Scientist: This site poses a mixed chemical problem. Greasy side chains sit among several acidic ones, with a lone arginine nearby, so a binder has to cover the grease without leaving the charges unanswered. The target is the DUF7344 domain-containing protein from Natronolimnobius, and the binder is a nanobody.

Target sequence: MHPETIDRTYKLLSNACRRQLLYLLLESEQWTVDTLARRLTAWEQETPAPAVTESETKQVKATLVHTHLPRLADHGAIEYDADREAVAPGSRFDEVCSFVDRARAVELGGSTSTQASSGELTS
Starting nanobody: QVQLQESGGGLVQPGGSLRLSCAASGSTSEINTMGWYRQAPGKQRELVAAIISGRVALYADSVKGRFTISRDNAKNTVYLQMNSLKPEDTAVYYCTAREEGSFEKYWGQGTQVTVSS

Colleague: Residues are numbered sequentially along each chain, not by an antibody scheme. The structures and the effects on binding are all computed; they may be plausible, but nothing here is measured.

Scientist: Start with the nanobody's second loop, CDR2. Its Leu58 packs against the target's Leu26 and Glu29. What does changing leucine 58 to isoleucine do?

Colleague: It is predicted to leave the complex about as stable as before, so the starting design remains the best design so far. Ile58 keeps both contacts and adds the target's Ser28. The two side chains are similar in size and greasiness, which probably explains the small effect.

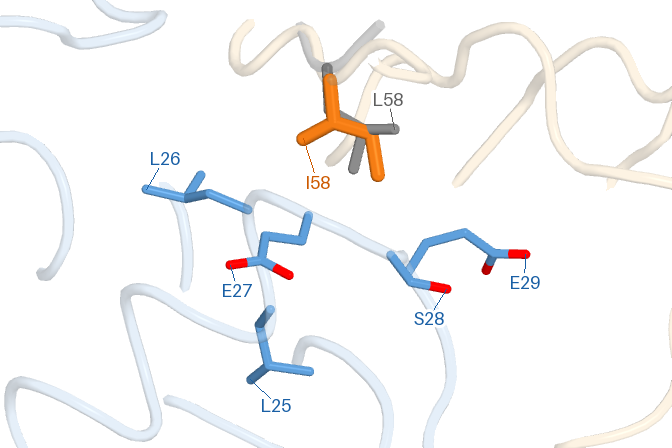
Leucine 58 to isoleucine, with the old side chain in gray, the new one in orange and the target's Leu25, Leu26, Glu27, Ser28 and Glu29 in blue. The close-ups each come from a single predicted structure, whose polar contacts are dashed; a bond that most other predictions lack is treated as absent in the text.

Scientist: In CDR1, the binder's Asn32 uses its side chain to hydrogen-bond the backbone of the target's Gly90. The next step is asparagine 32 to isoleucine, which gives that bond up.

Colleague: This change is predicted to stabilize the complex, and it is carried forward. Ile32 packs on the target's Gly90 and Ser91 instead. There are costs elsewhere: the binder's Lys105 loses a hydrogen bond to the target's Gln30, and its Glu100 now sits near the target's Glu79, like charge near like. Nonpolar packing may simply be worth more here than the lost hydrogen bond.

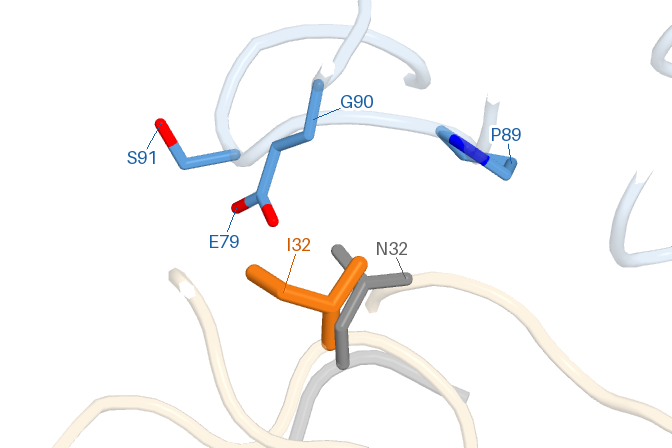
Asparagine 32 to isoleucine, beside the target's Glu79, Pro89, Gly90 and Ser91.

Scientist: Back in CDR2, the binder's Ser53 packs on the target's Asp94. What about serine 53 to asparagine?

Colleague: It is predicted to stabilize the complex, and Asn53 joins Ile32 in the best design so far. The new side chain still packs on Asp94 and also hydrogen-bonds the target's backbone at Gly90 and Asp94. Asparagine's larger, polar side chain probably makes those bonds possible.

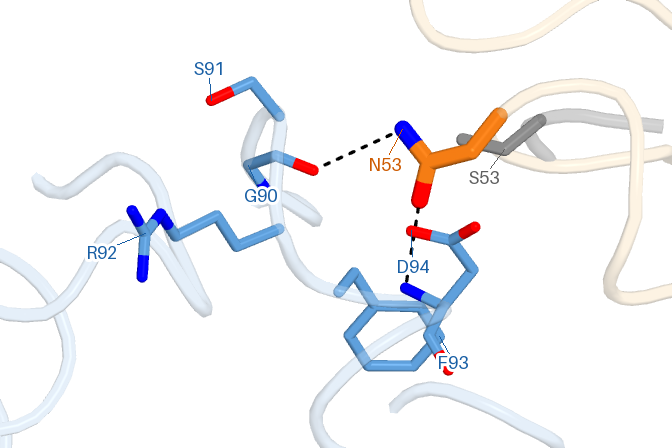
Serine 53 to asparagine, with the target's Gly90, Ser91, Arg92, Phe93 and Asp94.

Scientist: Position 58 again, this time with far more bulk: leucine 58 to tryptophan. In this design Leu58 packs on the target's Leu26.

Colleague: That is predicted to destabilize the complex, so leucine stays. Trp58 does gain contacts, packing on the target's Ser28, Glu29, Pro89 and Phe93 and hydrogen-bonding the backbone of Leu25. But the packing on Leu26 goes, as do the binder's Tyr37 bond to Glu29 and both Asn53 backbone bonds. The large ring system probably disturbs its neighbors.

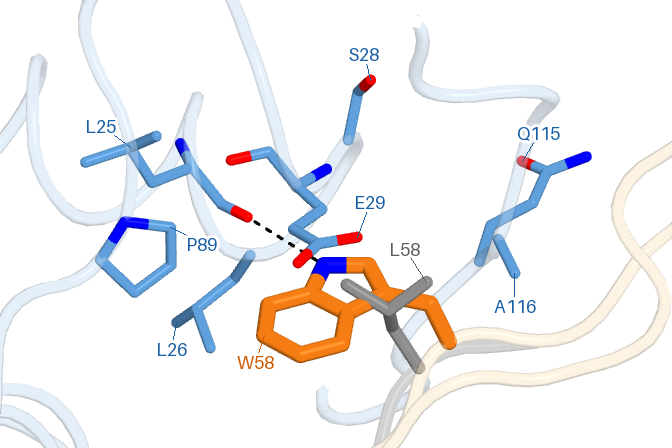
Leucine 58 to tryptophan, near the target's Leu25, Leu26, Ser28, Glu29, Pro89, Gln115 and Ala116.

Scientist: Now CDR3. The binder's Phe103 packs on the target's Gln30, Glu79, Tyr80, Asp81, Ala86, Val87 and Ala88, and its backbone hydrogen-bonds Gln30. Does phenylalanine 103 to leucine matter?

Colleague: Hardly: predicted stability is about unchanged, and phenylalanine stays. Leu103 keeps the backbone bond and most of the packing, losing only Gln30 and Tyr80 from it. A smaller greasy side chain seems able to do much the same job.

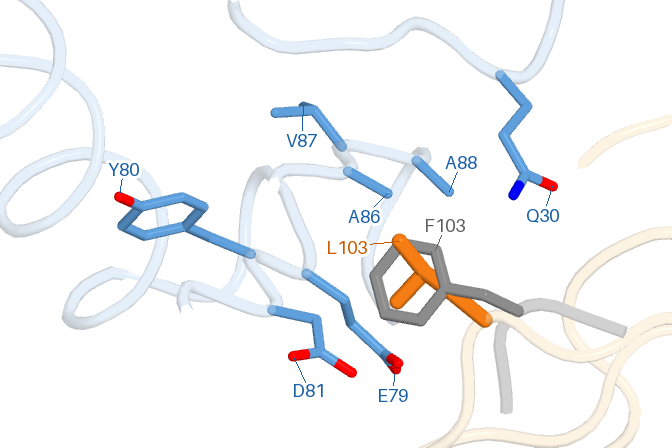
Phenylalanine 103 to leucine, against the target's Gln30, Glu79, Tyr80, Asp81, Ala86, Val87 and Ala88.

Scientist: The binder's Thr33, in CDR1, packs on the target's Glu29. Threonine 33 to arginine would put a positive charge beside that acid.

Colleague: Even so, it is predicted to strongly destabilize the complex, and threonine stays. The model gives no dependable placement for the variant, so there are no new contacts to read. Arginine may be too large for a spot that holds a small side chain.

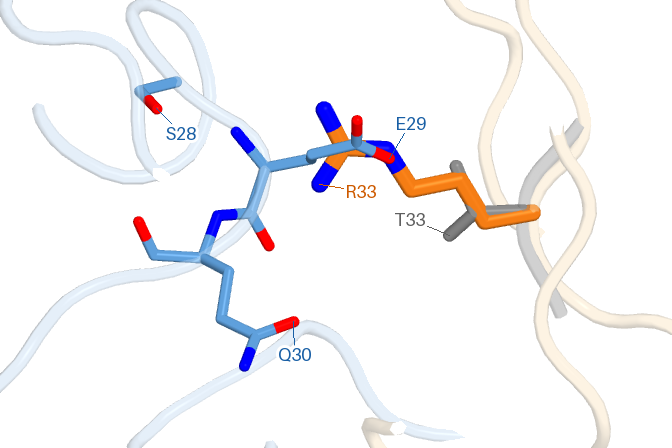
Threonine 33 to arginine, laid onto the earlier design's pose near the target's Ser28, Glu29 and Gln30.

Scientist: The next step makes three changes at once: valine 56 to isoleucine, leucine 58 to isoleucine and phenylalanine 103 to isoleucine. Val56 packs on the target's Asp94, Leu58 on Leu26, and Phe103 covers the same patch as before.

Colleague: Together they are predicted to leave stability about the same, so none is carried forward. Ile56 adds the target's Phe93 and Cys97, and Ile58 adds Ser28 and Glu29. Ile103 keeps its backbone bond but no longer packs on Gln30 or Tyr80. The pose also shifts, and the binder's Arg98 loses its salt bridge with Glu79. Gains and losses may cancel, but the changes can't be judged separately.

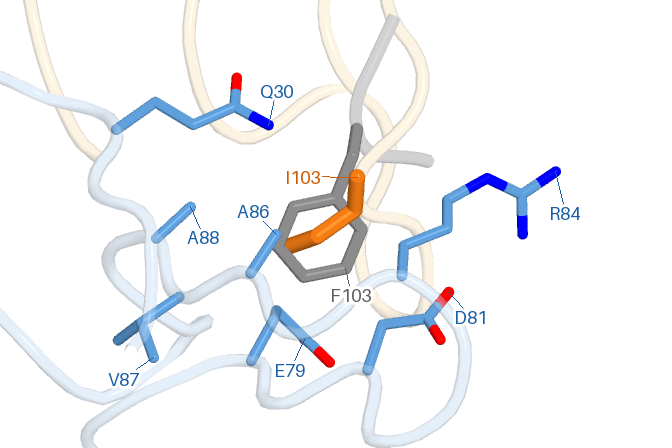
Phenylalanine 103 to isoleucine, from the three-change step, with the target's Gln30, Glu79, Asp81, Arg84, Ala86, Val87 and Ala88.

Scientist: Take that Arg98 directly. In the best design so far it forms a salt bridge with the target's Glu79 and hydrogen-bonds the backbone of Pro89. What follows from arginine 98 to asparagine?

Colleague: The complex is predicted to be strongly destabilized, and arginine stays. No reliable pose emerges. Asparagine is polar but uncharged, so it can't replace the salt bridge, a likely part of the problem.

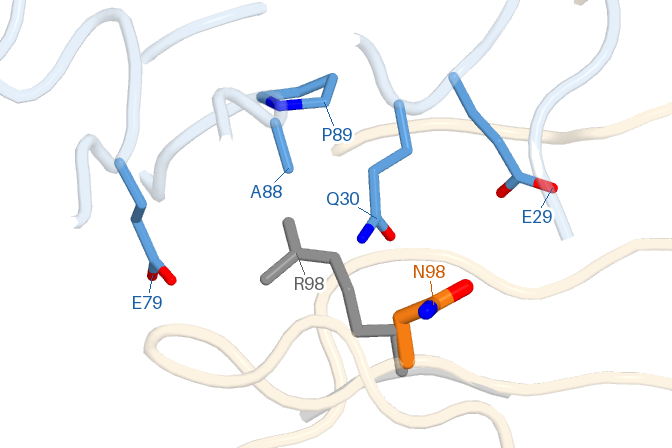
Arginine 98 to asparagine, laid onto the earlier design's pose near the target's Glu29, Gln30, Glu79, Ala88 and Pro89.

Scientist: Another triple: valine 56 to isoleucine, serine 102 to asparagine and phenylalanine 103 to isoleucine. Val56 and Phe103 have the contacts already described, while Ser102 only grazes the target's Glu79.

Colleague: This set is predicted to stabilize the complex, and all three changes are carried forward. Ile56 packs on the target's Phe93, Asp94 and Cys97. Ile103 keeps its backbone bond to Gln30 and covers Glu79, Asp81, Arg84, Ala86, Val87 and Ala88. Asn102 still makes only slight contact. Elsewhere, Lys105 regains its bond to Gln30, and Glu100 is no longer crowded against Glu79. The credit belongs to the set, since nothing here separates its members.

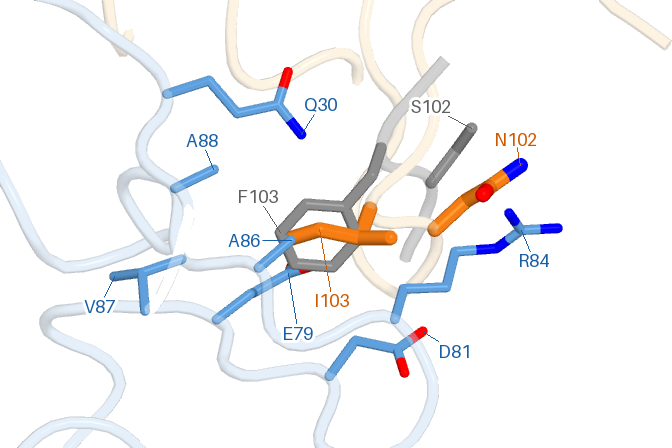
Phenylalanine 103 to isoleucine and serine 102 to asparagine, near the target's Gln30, Glu79, Asp81, Arg84, Ala86, Val87 and Ala88.

Scientist: Then isolate one. Isoleucine 103 to phenylalanine restores the ring and leaves the other two in place.

Colleague: It is predicted to destabilize the complex, so isoleucine stays. Phe103 packs more widely, adding the target's Gln30 and Tyr80, but its backbone bond to Gln30 disappears and Glu100 again sits near Glu79. The extra aromatic contact probably doesn't cover those costs.

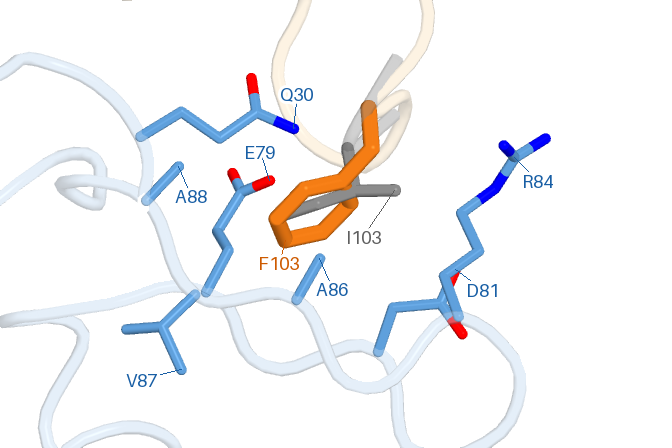
Isoleucine 103 to phenylalanine, with the target's Gln30, Glu79, Asp81, Arg84, Ala86, Val87 and Ala88.

Scientist: Next door, the binder's Glu104 packs on the target's Arg84 and forms a salt bridge with it. What about glutamate 104 to lysine?

Colleague: That is predicted to strongly destabilize the complex, and glutamate stays. The variant has no trustworthy pose. The change swaps attraction to Arg84 for likely repulsion between two positive charges.

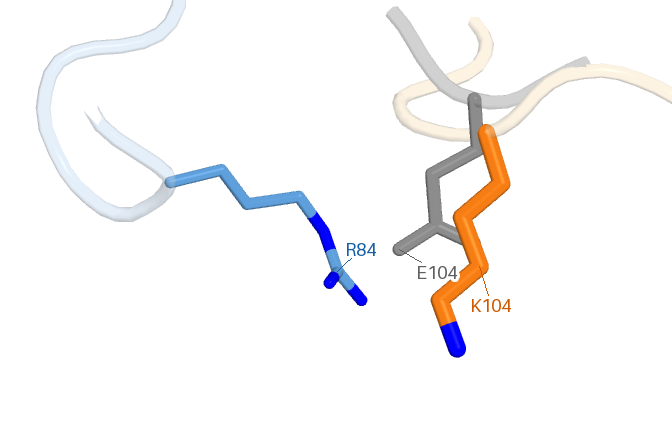
Glutamate 104 to lysine, laid onto the earlier design's pose beside the target's Arg84.

Scientist: Isoleucine 56 to leucine looks gentler. Ile56 touches the target's Phe93, Asp94 and Cys97.

Colleague: It is still predicted to destabilize the complex, and isoleucine stays. Leu56 keeps Phe93 and Asp94 but loses Cys97, and the binder's Thr33 lets go of Glu29. The side chains are equally greasy, so the difference may lie in their shape.

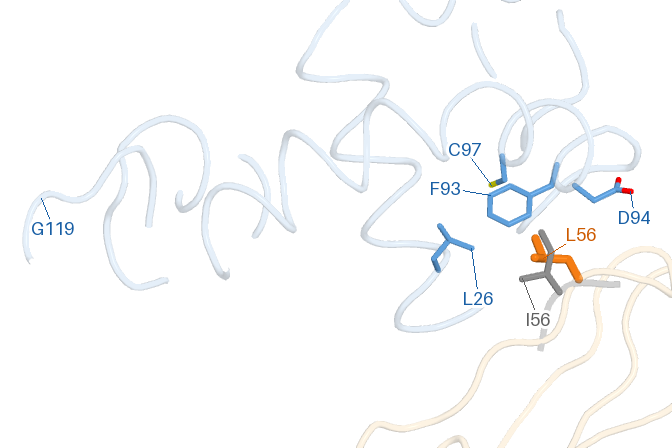
Isoleucine 56 to leucine, near the target's Leu26, Phe93, Asp94, Cys97 and Gly119.

Scientist: The binder's Arg55 packs on the target's Asp94 and forms a salt bridge with it. Arginine 55 to phenylalanine trades charge for an aromatic ring.

Colleague: The trade is predicted to strongly destabilize the complex, so arginine stays. Phe55 has only marginal contact with Asp94. Some new contacts appear, including Glu100 with the target's Ser91, but an uncharged ring can't answer Asp94's charge, which probably matters most.

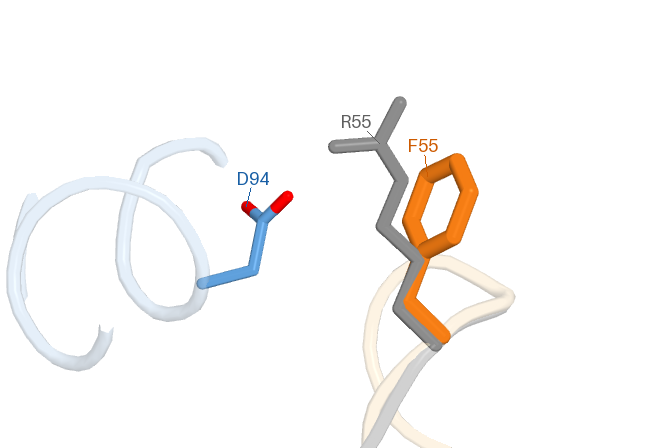
Arginine 55 to phenylalanine, beside the target's Asp94.

Scientist: Back at 56, isoleucine 56 to serine replaces grease with a small polar group. The old contacts are again Phe93, Asp94 and Cys97.

Colleague: It is predicted to destabilize the complex, and isoleucine stays. Ser56 hydrogen-bonds Asp94 through both its side chain and its backbone, but the packing on Phe93 and Cys97 is gone. Arg55 also loses its salt bridge with Asp94. A small polar side chain probably suits this greasy spot poorly.

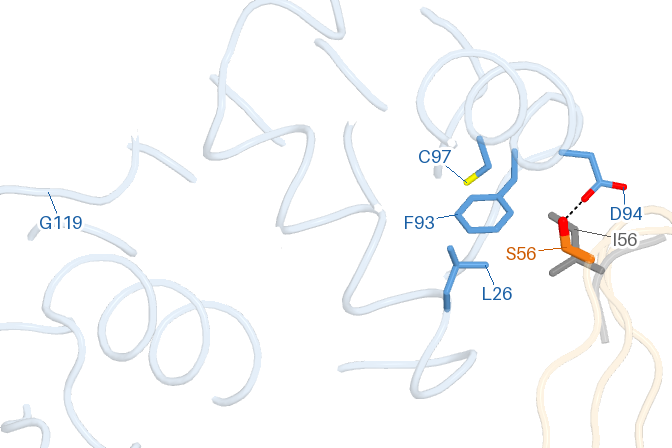
Isoleucine 56 to serine, near the target's Leu26, Phe93, Asp94, Cys97 and Gly119.

Scientist: Does arginine 98 to lysine work, since it keeps the positive charge? Arg98 now packs on the target's Ala88 as well as holding Glu79 and the Pro89 backbone.

Colleague: No, it is predicted to strongly destabilize the complex, and arginine stays. Again there is no dependable pose. Charge alone seems not to be enough here; arginine's larger head group, with more ways to hydrogen-bond, may be needed.

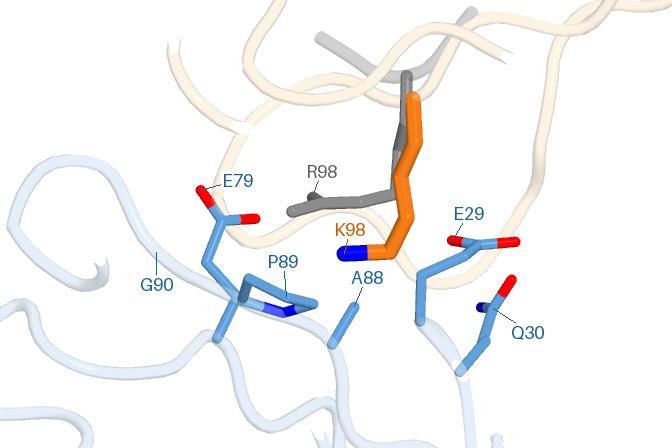
Arginine 98 to lysine, laid onto the earlier design's pose near the target's Glu29, Gln30, Glu79, Ala88, Pro89 and Gly90.

Scientist: Asparagine 102 to aspartate is nearly the same size but adds a negative charge. Asn102 only brushes the target's Glu79.

Colleague: It is predicted to destabilize the complex, so asparagine stays. Asp102 gains a backbone hydrogen bond to Glu79, yet Ile32 loses Ser91 and Thr33 loses Glu29. Putting one acid near another is a likely cause.

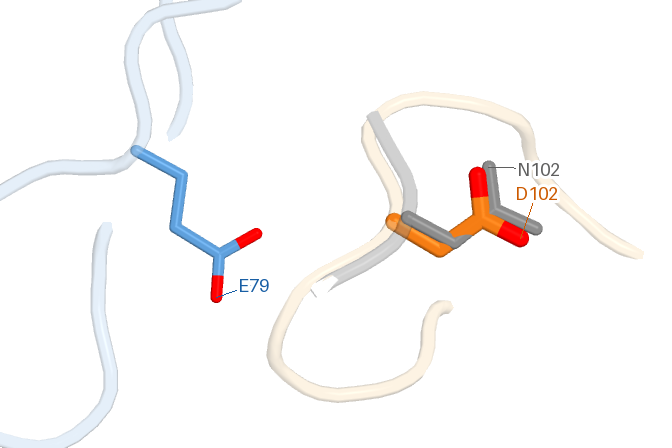
Asparagine 102 to aspartate, beside the target's Glu79.

Scientist: Threonine 33 to lysine offers Glu29 a different positive partner. Thr33 still packs on that residue.

Colleague: It, too, is predicted to strongly destabilize the complex, and threonine stays. No reliable pose is found. As with arginine, the longer side chain may not fit, though there are no contacts to confirm it.

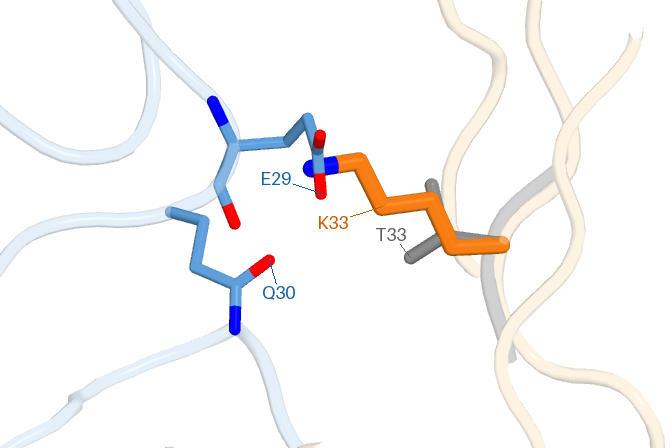
Threonine 33 to lysine, laid onto the earlier design's pose near the target's Glu29 and Gln30.

Scientist: The binder's Glu100 makes slight contact with the target's Glu79 and Ser91. Glutamate 100 to arginine should ease any repulsion.

Colleague: Yet it is predicted to strongly destabilize the complex, and glutamate stays. The variant has no convincing pose, and the old contacts don't explain why the loss is so large.

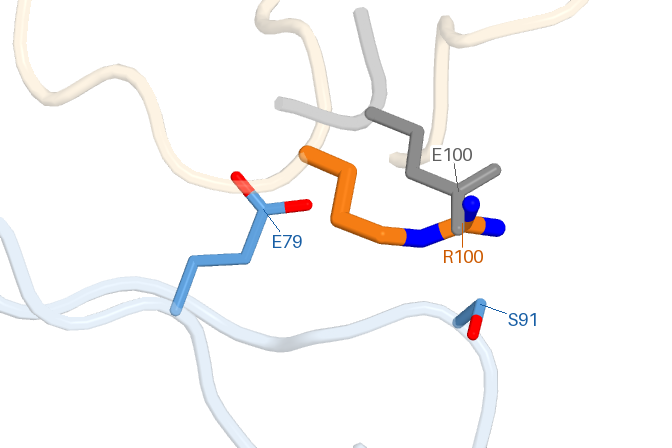
Glutamate 100 to arginine, laid onto the earlier design's pose near the target's Glu79 and Ser91.

Scientist: And arginine 98 to leucine, which keeps some grease but no charge? Arg98's contacts are still Glu79, Ala88 and the Pro89 backbone.

Colleague: It is predicted to strongly destabilize the complex, and arginine stays. There is no dependable pose here either. Leucine could still pack, but it can offer neither the salt bridge nor the side-chain hydrogen bond.

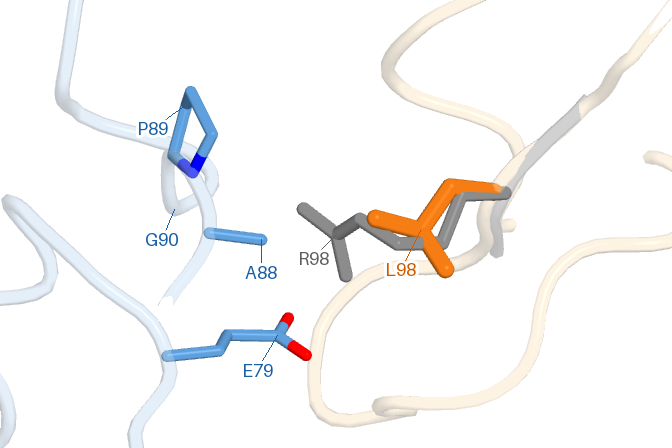
Arginine 98 to leucine, laid onto the earlier design's pose near the target's Glu79, Ala88, Pro89 and Gly90.

Scientist: Which design comes out on top?

Colleague: The one carrying Ile32, Asn53, Ile56, Asn102 and Ile103. Relative to the start, these changes are together predicted to strongly stabilize the complex.

Final nanobody: QVQLQESGGGLVQPGGSLRLSCAASGSTSEIITMGWYRQAPGKQRELVAAIINGRIALYADSVKGRFTISRDNAKNTVYLQMNSLKPEDTAVYYCTAREEGNIEKYWGQGTQVTVSS

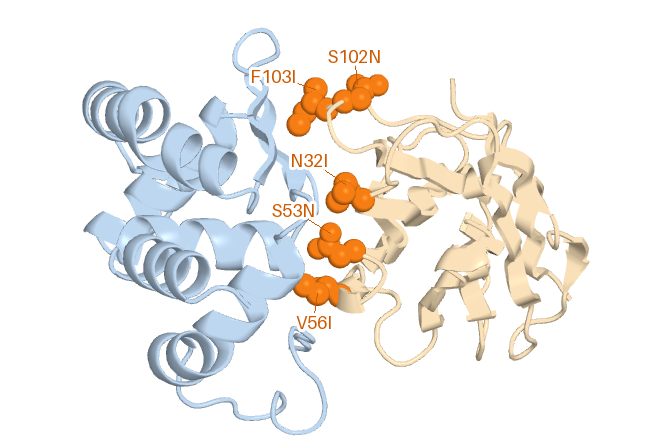
The whole final complex, target in pale blue and binder in pale orange, with the side chains that differ from the start as orange spheres.

Scientist: So what does this target want from a binder?

Colleague: The predictions favor charges matched one by one. Arg98 faces Glu79, Arg55 faces Asp94 and Glu104 faces Arg84, and every replacement tried at these positions is predicted to be strongly destabilizing. At 98 even lysine fails, so keep arginine itself. Lys105 pairs with Glu29, but it is never varied.

Between the charges, the predictions favor compact grease. Position 32 gains from isoleucine over asparagine. Position 56 prefers isoleucine to leucine or serine, though its advantage over valine is never isolated. Position 58 accepts leucine or isoleucine but not tryptophan. Position 103 depends on context: leucine matches phenylalanine in an earlier design, while isoleucine beats phenylalanine in the final one.

At 53, asparagine suits the exposed backbone of Gly90 and Asp94. At 102, asparagine is better than aspartate, but its gain over serine is untested on its own.

Above all, avoid adding positive charge just because the site is acidic. Arginine and lysine at 33, and arginine at 100, are all predicted to be strongly destabilizing. Keep threonine at 33 and glutamate at 100, even though the reason at 100 remains unclear.